Researcher: The target is CheW, a bacterial coupling protein in chemotaxis signalling.

Target: MAHADTTETRQYLTFTLAGEVFGVDVAKVREILEWSSITKVPQTPEFMRGVINLRGSVVPVIDLRQKFGMPETERSINTCIIVVEVETGAETLVLGMLADSVQEVFELEGVNIEPAPRIGTKLDTSFLKGMGKRGDAFLMILDIDRVFGGDDLAGLAAAGERAA

Starting binder: QRYLRFIRRDIRLPDGDEPVEATLSVLAMRTPDGDIDLEVFVRGPDGRPHPWVRAPVNVRVRLREAAFEDEDRVLRIALRVVRRLQ

In silico complex, binder last:
């Protein structure tokens, strides 16, 4: 599903999930937090670990590993919460995403993002812009606006209201 | 490497006769040898890399971790790096 929709160069924050390297457009990143207390909210989607209080605002925290069908994120000294802006049709939603580690900011030209292979990949490739290359290694470039569908967003919004 | 801090600030940069808006960012990581690596990068308002800093620039510094509570100091270091590249 991923495609190169432009030749523009963009900057990606790289991070890891279960040993795999991912990238997200750093323009979508508001801040990065070390692991903090995450407050569980009942009756939320499986991939939602809970909420955090970010300067008085309730921010849902997503376990991307679980969203992608991986074992849940385990806390370590390297675990971070990447706070991102997600565009819905009507508004921008602020979410935290758990990452096993944060690596660097890496530039990638849009023409160098290739379609992700469907065979052998457990990840739903509609979540990706595609595969990028850093040296001889590949990384999966997320399109964060595609990771969560309308039902996901509605559930996250409702959970955030209950925790407030 | 271990994550320490991510700092960003909207700034205005000279571009010919008219300044343009940009976002100056710093990703700070502790290296395995105990130093601090500041990865400095700049984006324009469209989210693309600013031409002055076409790729992120890494600067090795000797700062204590508590120094990152003074974001303005770190940003002044980063801004000085960006200005040297033009």
């Amino acid at each position: 599903m991923a495609h190169a929709d432009t030749t523009e160069t963009r900057q990606y924050l790289t991070f890891t999930l279960a040993g795999e390297v991912f990238g997200v457009d750093v323009a979508k990143v508001r801040e990065i937090l070390e692991w903090s207390s995450i407050t569980k909210v009942p009756q939320t989607p499986e991939f939602m670990r809970g909420v955090i209080n970010l300067r008085g605002s309730v921010v849902p925290v997503i376990d991307l590993r679980q969203k992608f069908g991986m074992p849940e994120t385990e806390r370590s000294i390297n675990t971070c919460i990447i706070v991102v802006e997600v565009e819905t049709g009507a508004e921008t939603l602020v979410l935290g995403m758990l990452a096993d580690s944060v690596q660097e900011v890496f530039e990638l030209e849009g023409v160098n993002i290739e379609p992700a292979p469907r065979i052998g990949t457990k990840l739903d490739t509609s979540f990706l812009k595609g595969m990028g290359k850093r040296g001889d290694a590949f990384l999966m470039i997320l399109d964060i606006d595609r990771v969560f569908g309308g039902d996901d967003l509605a559930g996250l919004a409702a959970a955030g209201e209950r925790a407030a | 490497q271990r994550y320490l801090r991510f700092i960003r600030r909207d700034i205005r940069l000279p571009d010919g006769d008219e300044p343009v808006e940009a976002t100056l960012s710093v990703l700070a990581m502790r290296t395995p040898d105990g130093d601090i690596d500041l990865e400095v990068f700049v984006r324009g308002p469209d989210g693309r890399p600013h031409p002055w800093v076409r790729a992120p620039v890494n600067v090795r510094v000797r700062l204590r971790e508590a120094a990152f509570e003074d974001e303005d100091r770190v940003l002044r270091i980063a801004l000085r790096v960006v200005r040297r590249l033009q």

Where does this minibinder sit?

Modeller: Mostly along the target's strands, around Q11, R30 to E34 and V102 to E107, and against helical V26 and A27. All structures and binding effects here are computed predictions, not measurements. Each step is compared with the template, the best design so far.

Researcher: The binder's loop residue D46 makes a backbone hydrogen bond to target R10, and P49 rests on target T9, Q11 and E107. Does D46->E with P49->K bind more tightly?

Modeller: No, less tightly, by prediction. E46 only grazes target R10, and K49 target T9. The loop seems to lose its fit, though either swap could be responsible.

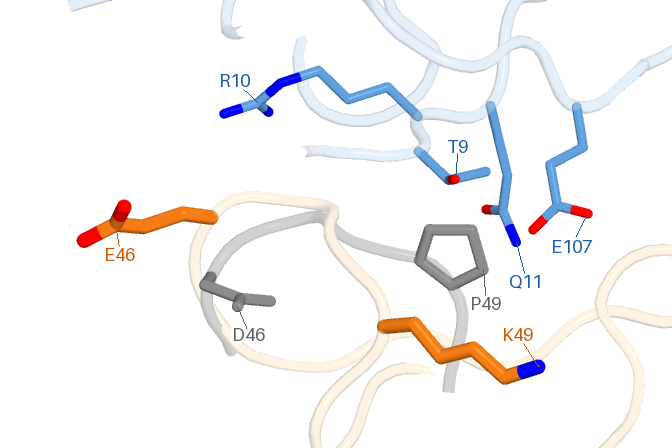
D46->E and P49->K near target T9, R10, Q11 and E107, with old side chains gray, new ones orange and target residues blue. Each close-up shows one of several predicted models, with close polar atoms joined by dashes; the description keeps to bonds found in a majority of the models.

Researcher: Q1 brushes target N78 and Q103, and strand residue R43 meets target A27. Explain what Q1->G with R43->L does.

Modeller: It enhances predicted binding and becomes the template. G1 hardly touches anything, while L43 covers target V26 and A27. Leucine plausibly suits that nonpolar patch better than charged arginine, but neither swap is isolated.

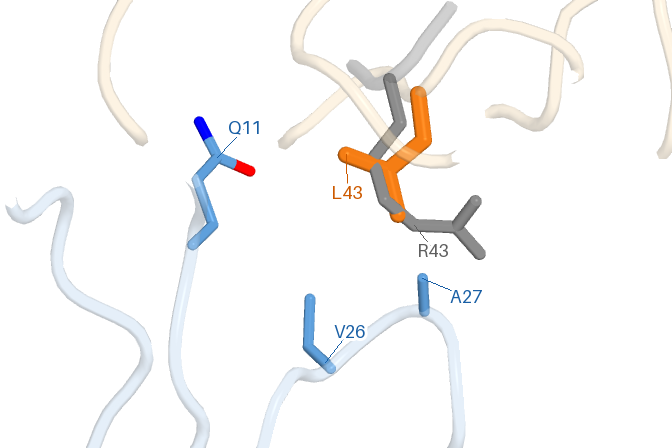
R43->L beside target Q11, V26 and A27.

Researcher: M29 skims target V102 and Q103, F41 lies against target V26 and V105, and P56 against target Q11 and V105. Is binding worse or better with M29->K, F41->A and P56->V?

Modeller: Worse, in the model. K29 hydrogen-bonds to the target's Q103 backbone and V56 adds target F106, but A41 loses both valines. Removing the ring probably leaves a hydrophobic gap, though the other swaps may contribute.

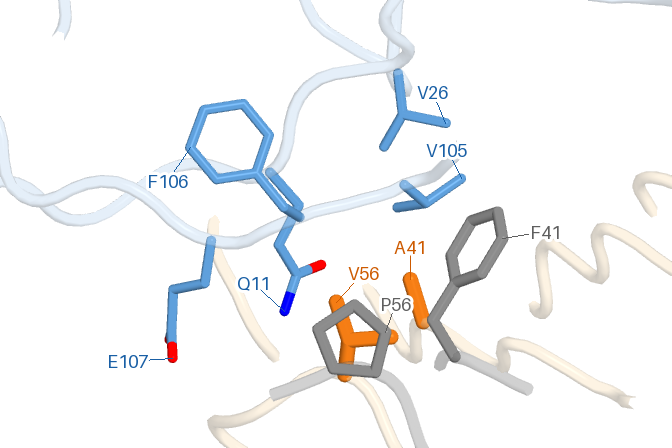
P56->V and F41->A among target Q11, V26, V105, F106 and E107.

Researcher: If we make only P56->V, in the loop over target Q11 and V105, do we lose affinity?

Modeller: Yes, predicted affinity falls. Valine keeps the same partners, so its contacts don't explain the loss. Proline's ring may help hold the loop's shape.

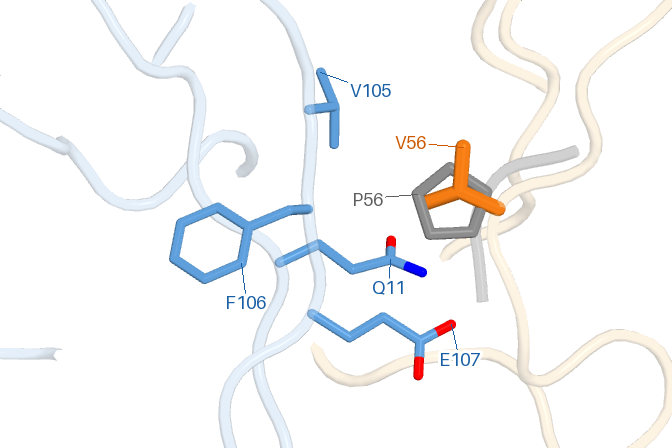
P56->V near target Q11, V105, F106 and E107.

Researcher: L43 covers target V26 and A27, P49 meets target Q11, and A55 target E107. Are L43->I, P49->S and A55->M worth it?

Modeller: Probably not; binding is predicted to fall. I43 keeps its partners and S49 hydrogen-bonds to target T9 and E107, but M55 hardly reaches E107, and binder E39 and P56 lose their side-on fit against target V105. The new polar bonds may not repay that loss.

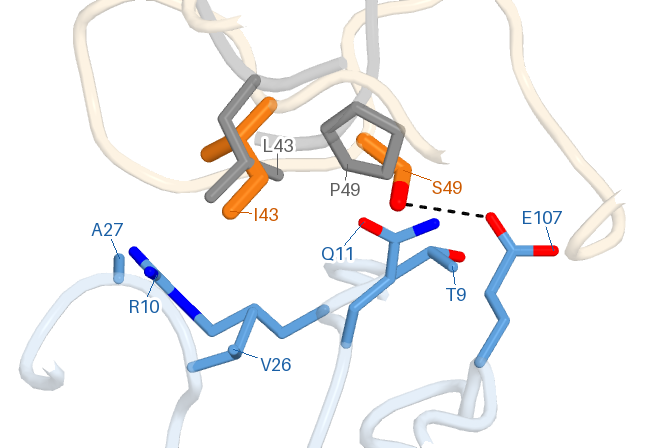
L43->I and P49->S with target T9, R10, Q11, V26, A27 and E107.

Researcher: R2 leans on target I77, strand residue F6 on target E31 and I32, and D46 bonds to target R10. Does R2->Y with F6->M and D46->E bind more tightly?

Modeller: No, far less tightly, as modelled. Y2 adds target N78, M6 adds target V29, and E46 keeps the backbone bond, while binder A55 loses target E107 and P56 loses target Q11. Flexible methionine may be a poor substitute for a flat ring, but the cause is unresolved.

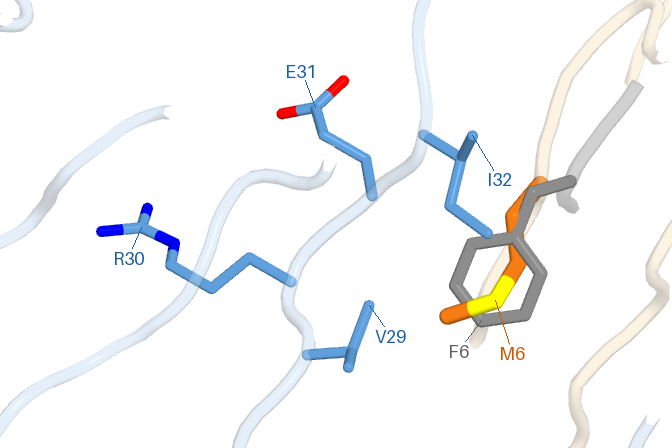
F6->M beside target V29, R30, E31 and I32.

Researcher: Explain what R2->F alone does, in the loop against target I77.

Modeller: It leaves predicted binding about unchanged, so the template stays. F2 moves to target L33, E34 and C80. Binder L4 gains target I32 as binder Y3 lets go of it, so gains and losses may cancel.

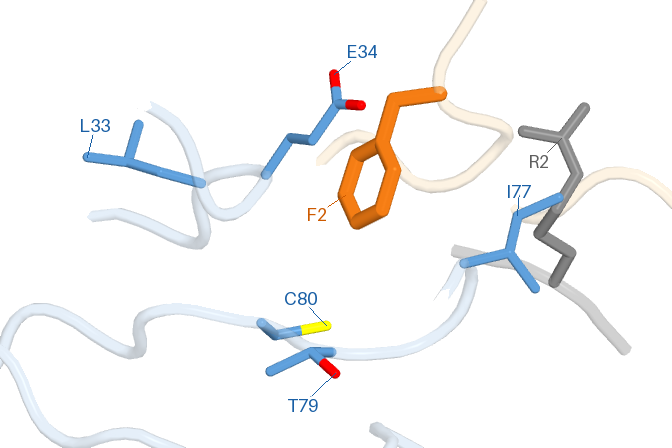
R2->F near target L33, E34, I77, T79 and C80, with the old binder laid onto the new pose.

Researcher: Strand residue E39 lies against target E104 and V105, hydrogen-bonding to the V105 backbone. Is binding worse or better with E39->Q?

Modeller: Better, by prediction, and this is the new template. Q39 keeps those contacts, and binder M29 settles onto target V102. Glutamine has nearly glutamate's shape without its charge, so it likely relieves repulsion from target E104.

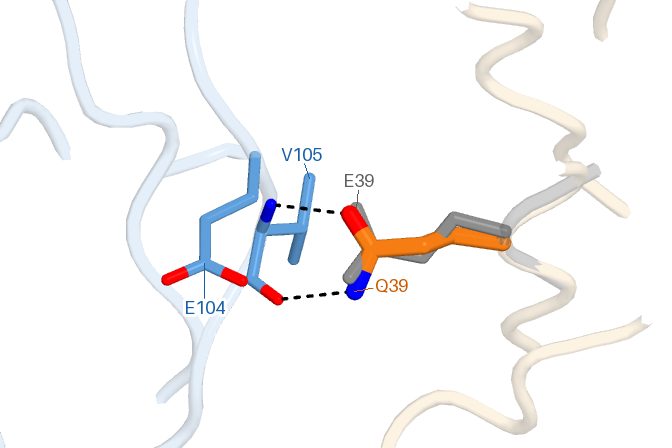
E39->Q beside target E104 and V105.

Researcher: Loop residue Y3 hydrogen-bonds to the target's I32 backbone and nestles against I32, E34 and C80. L43 sits on target A27. If we make Y3->E and L43->F, do we lose affinity?

Modeller: Yes, computed affinity falls sharply. F43 covers target V26 and A27, but E3 merely skims target E34. Losing tyrosine's ring and hydrogen bond is a likely cause, perhaps worsened by placing two acids together.

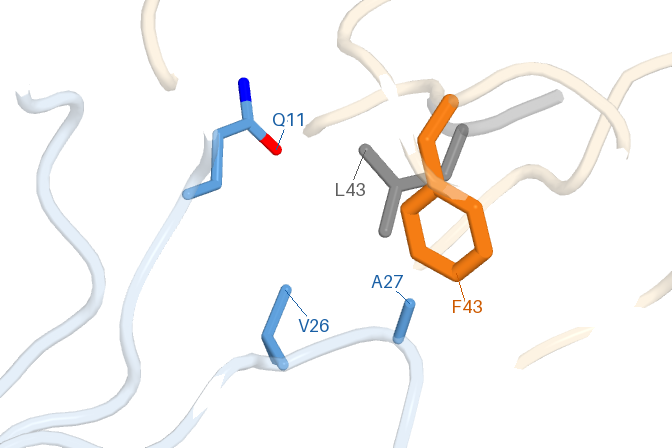
L43->F near target Q11, V26 and A27.

Researcher: Strand residue M29 now rests on target V102 and Q103, and V53 brushes target Q11. Is M29->H with V53->S worth it?

Modeller: Probably not; weaker binding is expected. H29 hydrogen-bonds to the backbone of both its partners, and S53 has no lasting target contact. Polar bonds may not replace methionine's nonpolar fit, though V53 could matter too.

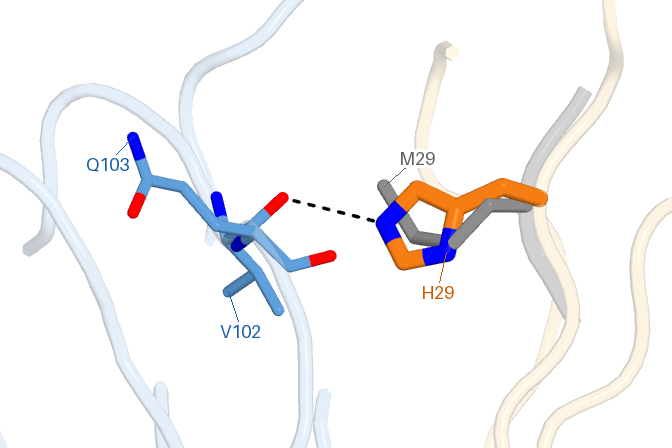
M29->H beside target V102 and Q103.

Researcher: I7 has no steady partner, while M29 has target V102 and Q103. Does I7->Y with M29->P bind more tightly?

Modeller: No, the prediction is much weaker binding, in a different pose. Y7 meets target I32 and P29 target E31. Proline lacks a backbone hydrogen-bond donor and may disrupt the binder's strand, though the bulkier tyrosine could also shift things.

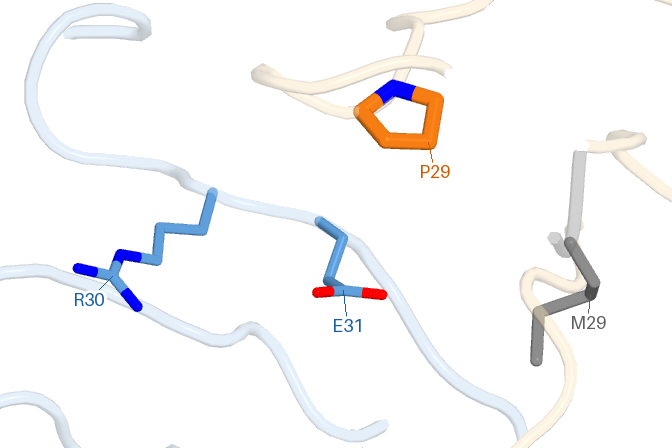
M29->P near target R30 and E31, with the old binder laid onto the new pose.

Researcher: R2 touches target I77, and P49 target Q11. Explain what R2->F with P49->V does.

Modeller: It impairs modelled binding. F2 only skims target I77 and N78, while V49 spreads over target T9, R10 and Q11. Since R2->F was neutral earlier, suspicion falls on losing the proline that stiffens this loop.

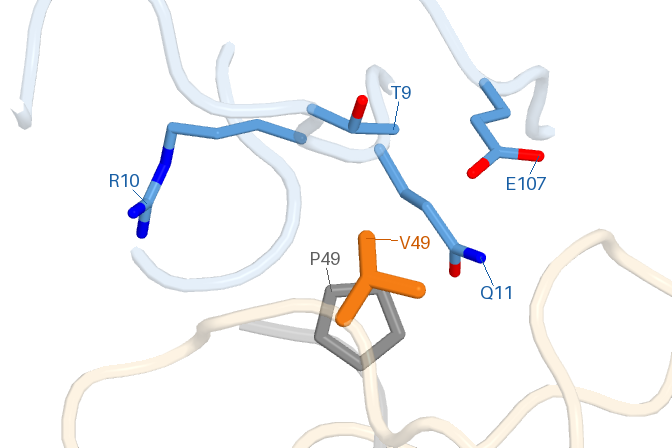
P49->V near target T9, R10, Q11 and E107.

Researcher: Strand residue R8 hydrogen-bonds to the target's V29 backbone, and R2 meets target I77. Is binding worse or better with R2->E and R8->A?

Modeller: Far worse by prediction, and the binder cannot be placed reliably, so new contacts are unknown. Alanine cannot make a side-chain hydrogen bond, and the pair shifts charge toward negative beside several target glutamates. Either could matter.

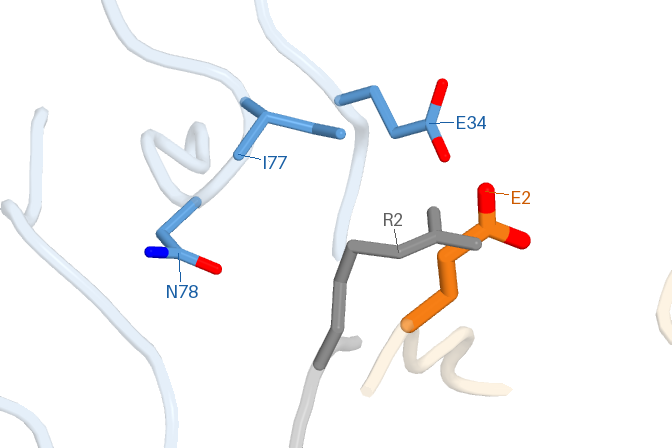
R2->E near target E34, I77 and N78, with the variant laid onto the earlier design's pose.

Researcher: Y3 holds target I32, E34 and C80, and L43 meets target A27. If we make Y3->N and L43->F, do we lose affinity?

Modeller: Yes, a large drop is predicted. N3 just grazes target E34 and I77, while F43 stays on A27. Asparagine is uncharged, so repulsion alone cannot explain both Y3 variants. The missing tyrosine could, but both also carry L43->F.

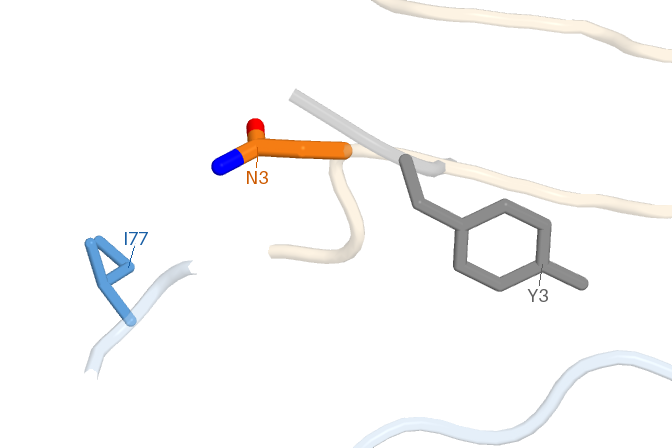
Y3->N near target I77, with the old binder laid onto the new pose.

Researcher: R2 sits on target I77, D10 has no steady partner, and A55 meets target E107. Are R2->F, D10->P and A55->P worth it?

Modeller: Probably, yes. A gain in binding is predicted, making this the template. F2 lies against target L33 and E34, and binder Y3 switches its hydrogen bonding to the backbone of target N78 and V102. P10 stays clear of the target and P55 hardly meets E107. The prolines may stiffen the binder, and D10->P removes a negative charge, but no single swap can take the credit.

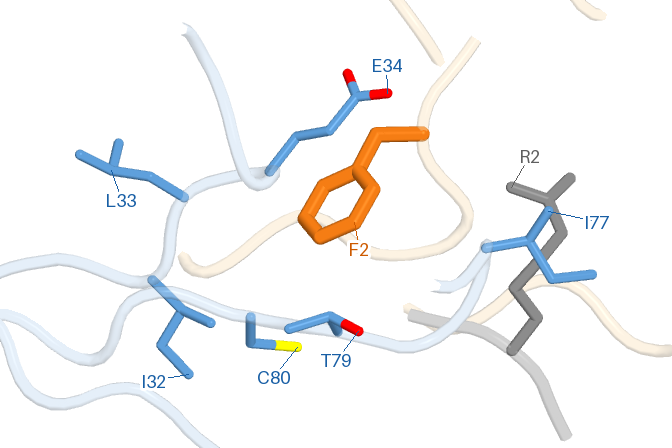
R2->F near target I32, L33, E34, I77, T79 and C80, with the old binder laid onto the new pose.

Researcher: Which design is best overall?

Modeller: That one, carrying Q1->G, R2->F, D10->P, E39->Q, R43->L and A55->P. Its predicted binding is far better than the start's, with a confidently modelled interface.

Final binder: GFYLRFIRRPIRLPDGDEPVEATLSVLAMRTPDGDIDLQVFVLGPDGRPHPWVRPPVNVRVRLREAAFEDEDRVLRIALRVVRRLQ

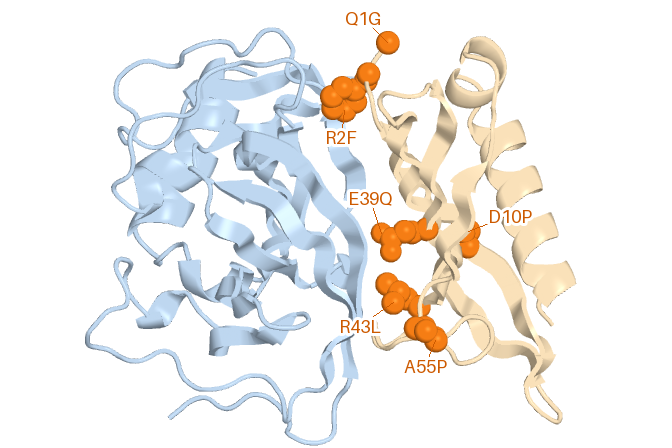
The final complex, with the target pale blue, the binder pale orange and side chains that differ from the start as orange spheres.

Researcher: So what does this target want?

Modeller: The predictions favor nonpolar cover: binder F6 and L4 around target I32, F41 across target V26 and V105, L43 on target V26 and A27, and M29 near target Q103. They favor hydrogen bonds to the target's backbone from binder Y3, R8, D46 and Q39, and prolines at binder positions 49 and 56. Position 2 accepts arginine or phenylalanine.

They disfavor an acid facing target E104, shrinking the binder's interface aromatics, and proline at binder position 29. The firmest lessons are neutral Q39 and keeping P56; most others rest on combined swaps.